# Substitutions in a minibinder against a DUF3726 domain-containing protein

The target is a DUF3726 domain-containing protein from Pseudomonadota.

Target sequence: MRSLSEIDTVSKRSSRAAGYSWGIAEEIGKNIRLLEIFSLPGIKNLNSFFKKKKEIRLENISIIKQDNEAGKNEYCPIIAGVNFLDQIKTLETLNEITFKKVSYPLLFLPFVSRAAEVIGKRIFLKMDDREFLLNFNNNIYSNYTKNEIIESAENIYLKVLENRDSFEEKEWNELYKLSEETFVEENESLKQGGAGAGLTDND

Starting binder: SDEAEAARRRVVIYFPEDDVSSVIVIMPDGSVSHTVYRAPPGAAERIDVAELLRERAEDIAAFRELSAEQARREQ

Co-folded model of the target and the binder:
Amino acid sequence: MRSLSEIDTVSKRSSRAAGYSWGIAEEIGKNIRLLEIFSLPGIKNLNSFFKKKKEIRLENISIIKQDNEAGKNEYCPIIAGVNFLDQIKTLETLNEITFKKVSYPLLFLPFVSRAAEVIGKRIFLKMDDREFLLNFNNNIYSNYTKNEIIESAENIYLKVLENRDSFEEKEWNELYKLSEETFVEENESLKQGGAGAGLTDND
Amino acid sequence: SDEAEAARRRVVIYFPEDDVSSVIVIMPDGSVSHTVYRAPPGAAERIDVAELLRERAEDIAAFRELSAEQARREQ
Repeated sequence: MRSLSEIDTVSKRSSRAAGYSWGIAEEIGKNIRLLEIFSLPGIKNLNSFFKKKKEIRLENISIIKQDNEAGKNEYCPIIAGVNFLDQIKTLETLNEITFKKVSYPLLFLPFVSRAAEVIGKRIFLKMDDREFLLNFNNNIYSNYTKNEIIESAENIYLKVLENRDSFEEKEWNELYKLSEETFVEENESLKQGGAGAGLTDND
Repeated sequence: SDEAEAARRRVVIYFPEDDVSSVIVIMPDGSVSHTVYRAPPGAAERIDVAELLRERAEDIAAFRELSAEQARREQ
């Protein structure tokens, strides 16, 4: 069995050889490592993608909107993923986001998982009939268990889940009221300490 | 609970050089819970599946609700 470090390194170097910048290649290495930790077929899909990439043209999406449809060609999952992760703090306010026609969508999934970690929210990801709930980088819930190559997704759907408070309003108000006592105490301390002592620099 | 007892299998994959374990629980409805631990060999295999599923209950419920909503939209 290959180590996760070897998986990362080989994926990064092969991505550089496939024409990606070292920066993007490093991201791909991290992503394939993540897929293999989740027992998803990262290496199998990456290898197939690089072979296919020699024979097809892909569309790169730069600015992501609520509904994104590729033109003649399918979206590159790597470029879509990089830009999704880079834009997630803006995109999370859209709540739901769709992409149509994405090549090798399993390669997009790790970018979404990492984006969920960035915003501290779970993300539901659907690629055609395959569904995933991404709970940061340490939990995935899915209806998908197969070790297969996924060459394309006609439809990708994303939904950002909002967090819920673990506490009741009463519990919050009681704690908040207690916190205000520190404010009063600080004012009394400042008044006593600052009454001509060390807070005014006469020196 | 019925869900913990109905889990069909647990698969543990250990990456010895990285000291990381991956635990996969396959539910009766075919859904999968997948958790990563930093733990020594054998620690992941001692995980209480019933407790794991209780800790994950809100996520599992959310996943099932979202999946059902998608099925309704496709009608």

All structures and binding changes described here are computed predictions, not measurements.

## 1. H34R

The H34R mutant is predicted to gain a great deal of affinity over the starting design. On binder strand 3, both side chains contact target F38 and hydrogen bond to its backbone, while the main chain pairs with target I140. Arginine trades packing against target I140 for L40 and adds hydrogen bonds to target S142 and the Y144 backbone. Its longer reach and hydrogen-bond donors probably explain the gain. This mutant becomes the parent, the design on which new substitutions are made.

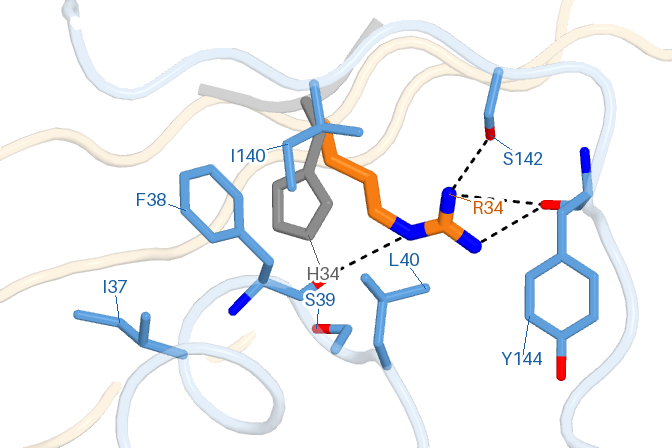
H34R with target F38, L40, I140, S142 and Y144, showing the old side chain in gray, the new one in orange and target residues in blue. In every panel, a dashed line is a polar contact in that particular model; the text follows the consensus of the predictions, so the two can differ.

## 2. F63I

F63I is computed to be highly unfavorable for binding and is discarded. F63, on binder helix 3, nestles among target F124, E131, F132, L133 and Y141 through N143. Isoleucine retains only F124 and L133, suggesting that a smaller, branched hydrophobe cannot cover the surface that the ring does.

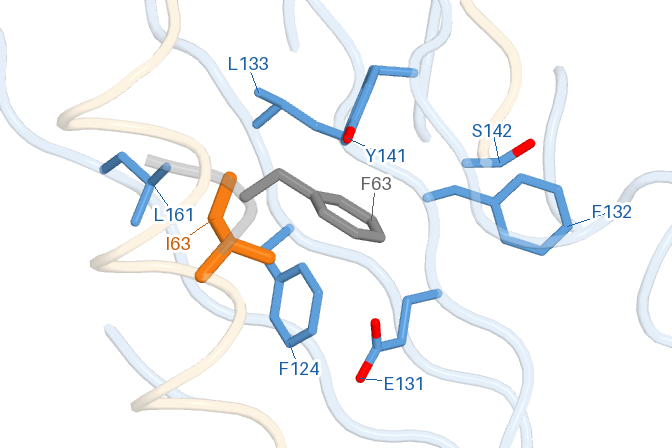
F63I with target F124, E131, L133 and Y141.

## 3. Y14T

Following Y14T, the target is expected to be bound about as well as by the parent. Tyrosine and threonine at this strand 1 position both merely graze target M1, so the ring appears to contribute little. The parent keeps Y14.

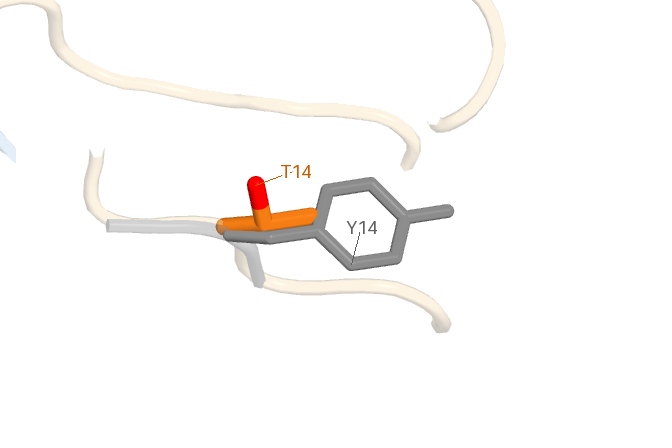
Y14T, with no target residue near enough to be drawn.

## 4. Y14L, G30V and Q70Y

Versus the parent, the mutant combining Y14L, G30V and Q70Y is predicted to be the weaker binder. Binder L14 meets target S39, and V30 on strand 3 stays at the fringe of the interface. On helix 3, Y70 keeps the glutamine's partners and adds a hydrogen bond to target E96. However, the binder shifts, and its D18 loses a salt bridge to target R33. The loss cannot be assigned to any one substitution, and none is kept.

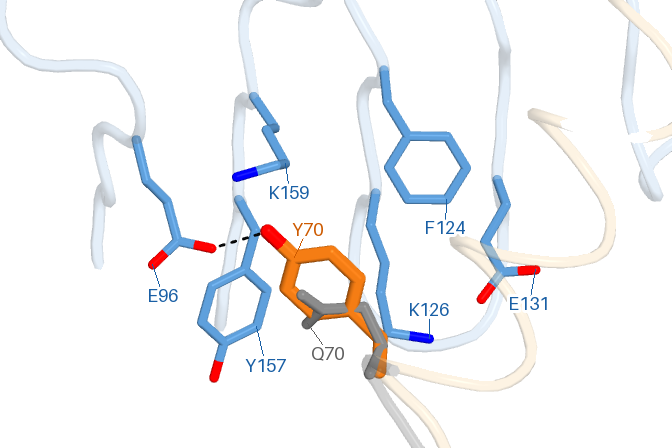
Q70Y with target E96, F124, K126 and Y157.

## 5. S31R, R34H and Q70E

For S31R, R34H and Q70E together, modelled binding is weakened. The binder docks differently, and its positions 31 and 34 lose stable contact, although its E70 forms a salt bridge with target K126. Removing R34 plausibly contributes, but the starting design held H34 at the interface, so the other substitutions may matter too. The parent stands.

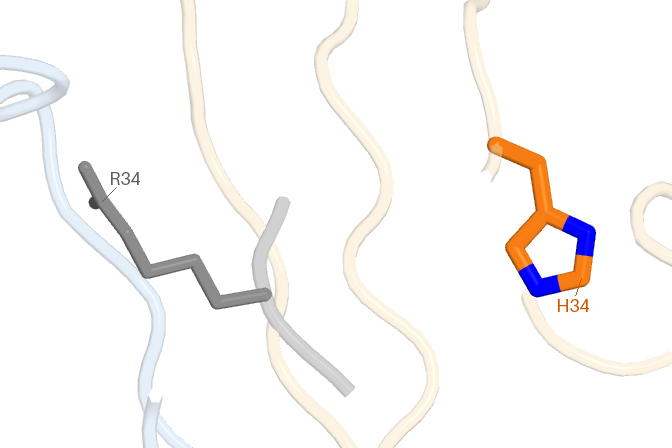
R34H, with the old binder overlaid on the new pose and no target residue near enough to be drawn.

## 6. S31V

If the binder takes on S31V, its predicted engagement with the target is roughly preserved. This strand 3 position gives up its hydrogen bond and packing with target Y141. Binder R56 and D59 gain contacts with the same tyrosine, which may compensate. The substitution is not carried forward.

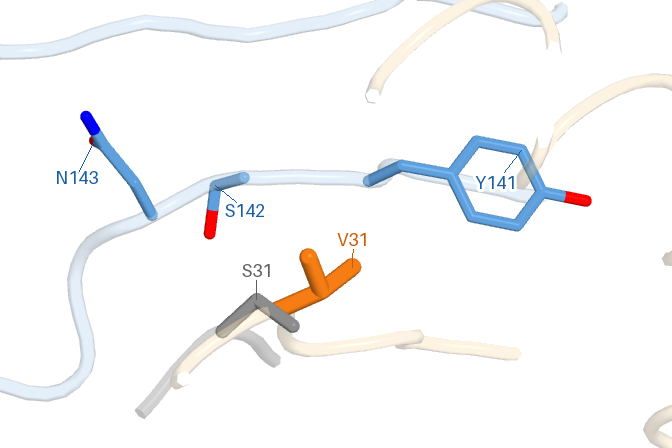
S31V with target Y141, S142 and N143.

## 7. S67Y

The S67Y mutant is predicted to lose much of its affinity and is dropped. S67 on binder helix 3 hydrogen bonds to target E131, whereas tyrosine only rests against it. Neighboring binder F63 also loses contact with target S142, so the bulky ring may both remove a polar contact and disturb how the helix sits.

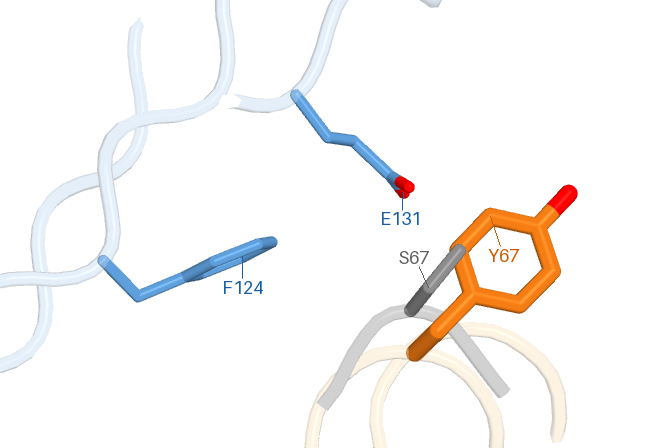
S67Y with target F124 and E131.

## 8. E58G

E58G has essentially no effect on computed binding. E58 on binder helix 3 only brushes target R122 and R164, so its charge seems to matter little despite the nearby arginines. The parent retains glutamate.

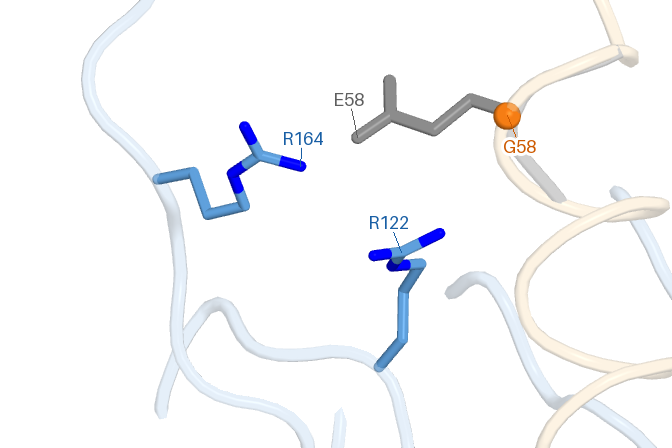
E58G with target R122 and R164.

## 9. R56Y, F63Y and Q70L

Following R56Y, F63Y and Q70L, all on helix 3, the target is expected to be bound far worse than by the parent. Binder Y56 hydrogen bonds to target N139, and binder Y63 to target E131 and the N143 backbone, while binder L70 loses target K126. The binder also shifts, pulling its F15 off target M1, L4 and I37. The new hydrogen bonds apparently fail to offset the lost packing, though the individual effects cannot be separated. The set is discarded.

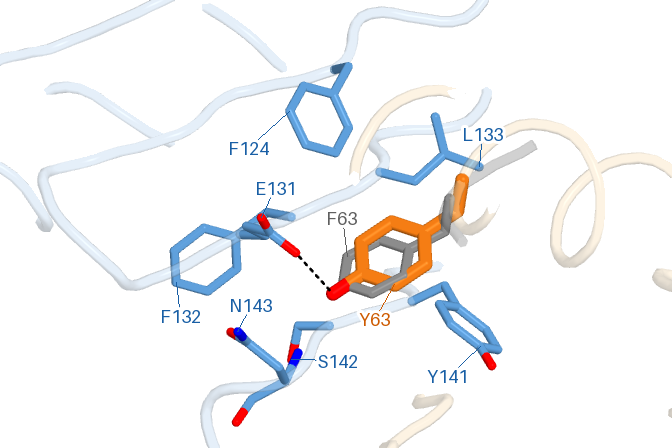
F63Y with target F124, E131, L133, Y141 and N143.

## 10. F15W, E58N and D59N

Versus the parent, the mutant with F15W, E58N and D59N is predicted to be a much weaker binder and is not kept. It cannot be placed reliably on the target, so its contacts are unknown. In the parent, F15 on strand 1 lies against target M1, L4 and I37, and D59 on helix 3 forms a salt bridge with target R122. A larger ring or a lost charge could each be costly, but neither is tested alone.

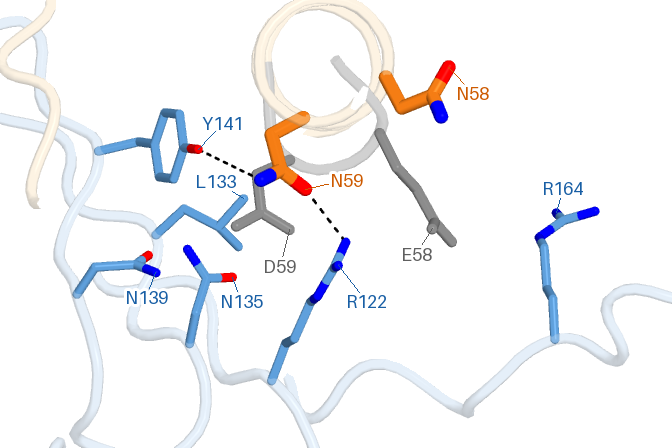
D59N and E58N with target R122, L133, N135 and R164.

## 11. R34A

For R34A, modelled binding is greatly weakened. Alanine makes no lasting contact, and the binder adopts a different pose. This supports the inference that the arginine side chain helps anchor strand 3 near target F38, S142 and Y144. R34 stays.

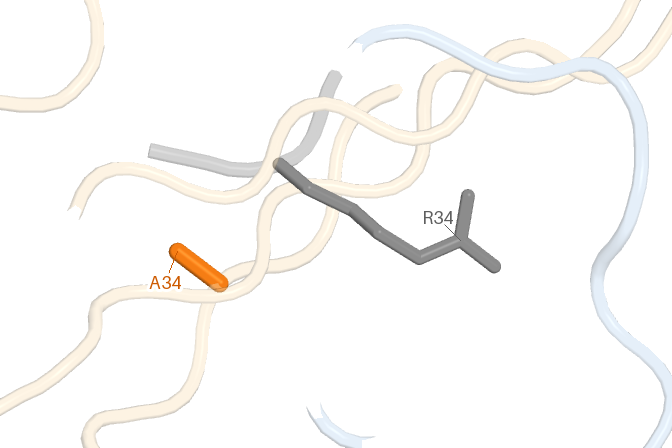
R34A, with the old binder overlaid on the new pose and no target residue near enough to be drawn.

## 12. V36Y

If the binder takes on V36Y, its engagement is predicted to be impaired. V36 on binder strand 3 sits against target I37 and F38 and pairs with the backbone of target N138. Tyrosine holds none of these contacts, and binder F15 disengages as the pose shifts. The site probably lacks room for the ring, and the parent keeps valine.

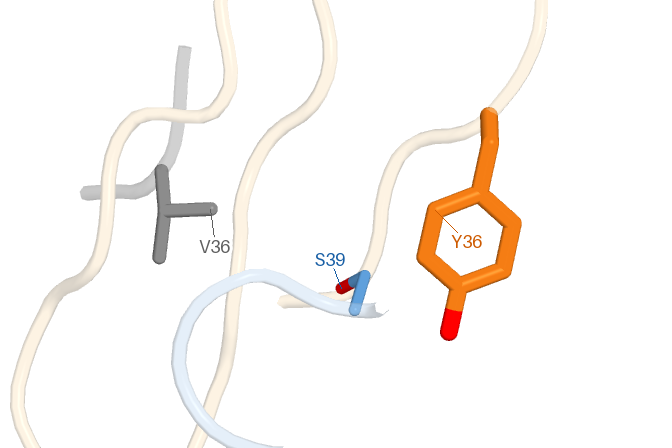
V36Y with target S39, the old binder overlaid on the new pose.

## 13. S22T, S33V and Q70M

The mutant with S22T, S33V and Q70M is predicted to gain affinity and becomes the parent. T22 on binder strand 2 keeps the hydrogen bond to the target I37 backbone and adds packing against target F38. V33 on strand 3 gives up a hydrogen bond to target N139 but stays against target Y141. M70 on helix 3 contacts target F124, K126 and Y157, as glutamine did. Each substitution adds nonpolar character beside an aromatic target residue with little extra bulk, which may explain the gain, although none can be credited alone.

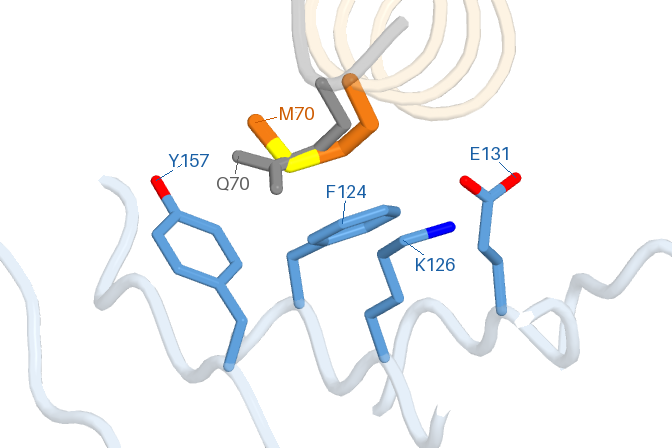
Q70M with target F124, K126, E131 and Y157.

## 14. F63K

F63K is computed to be highly unfavorable for binding and is rejected. Lysine forms a salt bridge with target E131 but loses target F124, F132 and N143. As with isoleucine, reduced coverage probably hurts, and placing a charge on this partly hydrophobic surface may add to the cost.

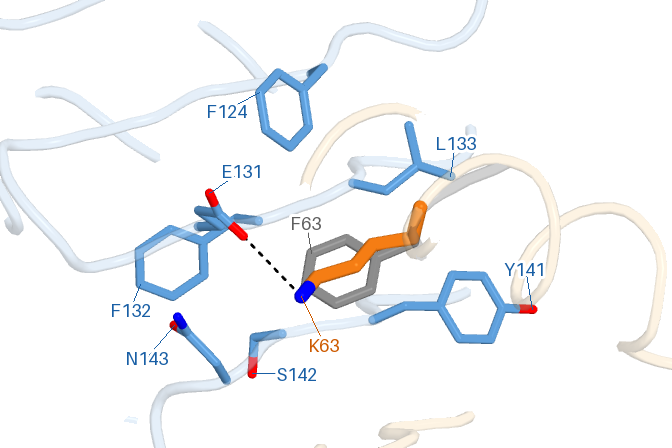
F63K with target F124, E131, L133 and Y141.

## 15. T35S

Following T35S, the target is expected to be bound about as well as by the parent. Either residue at this strand 3 position hydrogen bonds to target N139, so the methyl group appears dispensable. T35 is retained.

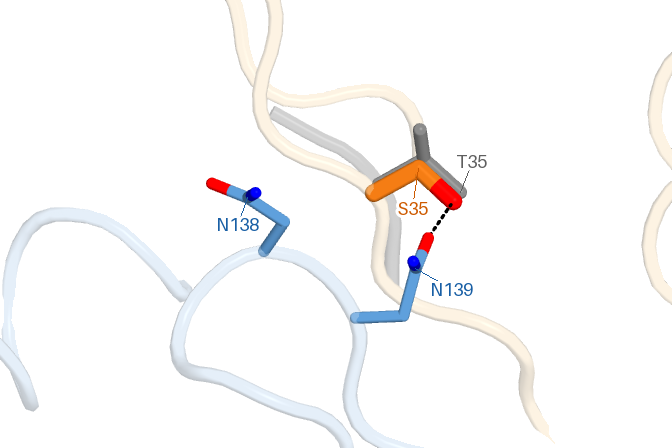
T35S with target N138 and N139.

## Final design and interface preferences

The best design is mutant 13, which carries S22T, S33V, H34R and Q70M. It is predicted to bind far better than the starting design, and its interface is modelled with confidence.

Final binder: SDEAEAARRRVVIYFPEDDVSTVIVIMPDGSVVRTVYRAPPGAAERIDVAELLRERAEDIAAFRELSAEMARREQ

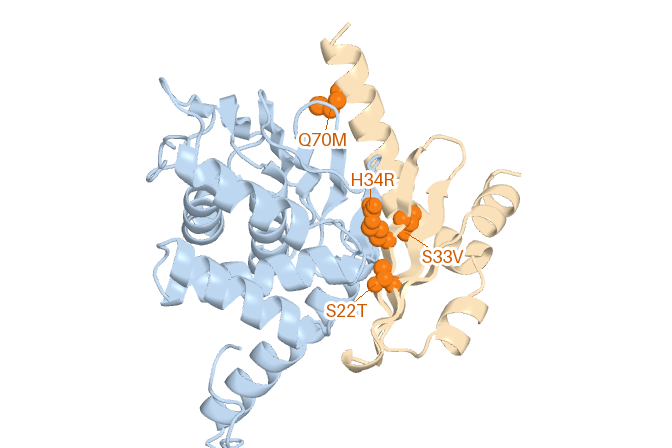
The final complex, with the target in pale blue, the binder in pale orange and side chains that differ from the start as orange spheres.

The predictions favor a binder whose strand 3 pairs with the target backbone at N138, I140 and S142 while helix 3 covers the surface around target F124, L133 and Y141. The clearest preferences on the binder are a long hydrogen-bonding arginine at 34, a phenylalanine ring at 63, a compact valine at 36 and a small polar serine at 67. Binder T22, V33 and M70 are favored as a group. Hydrophobic F15 and acidic D59 look worth keeping, on less direct evidence, whereas binder positions 14, 31, 35 and 58 tolerate the single substitutions tried.

The predictions disfavor shortening binder residue 34, putting a bulky ring at 36 or 67, and replacing F63 with a smaller aliphatic or a charged side chain. They also argue against adding a hydrogen bond or salt bridge at the expense of existing packing or the binder's placement on the target.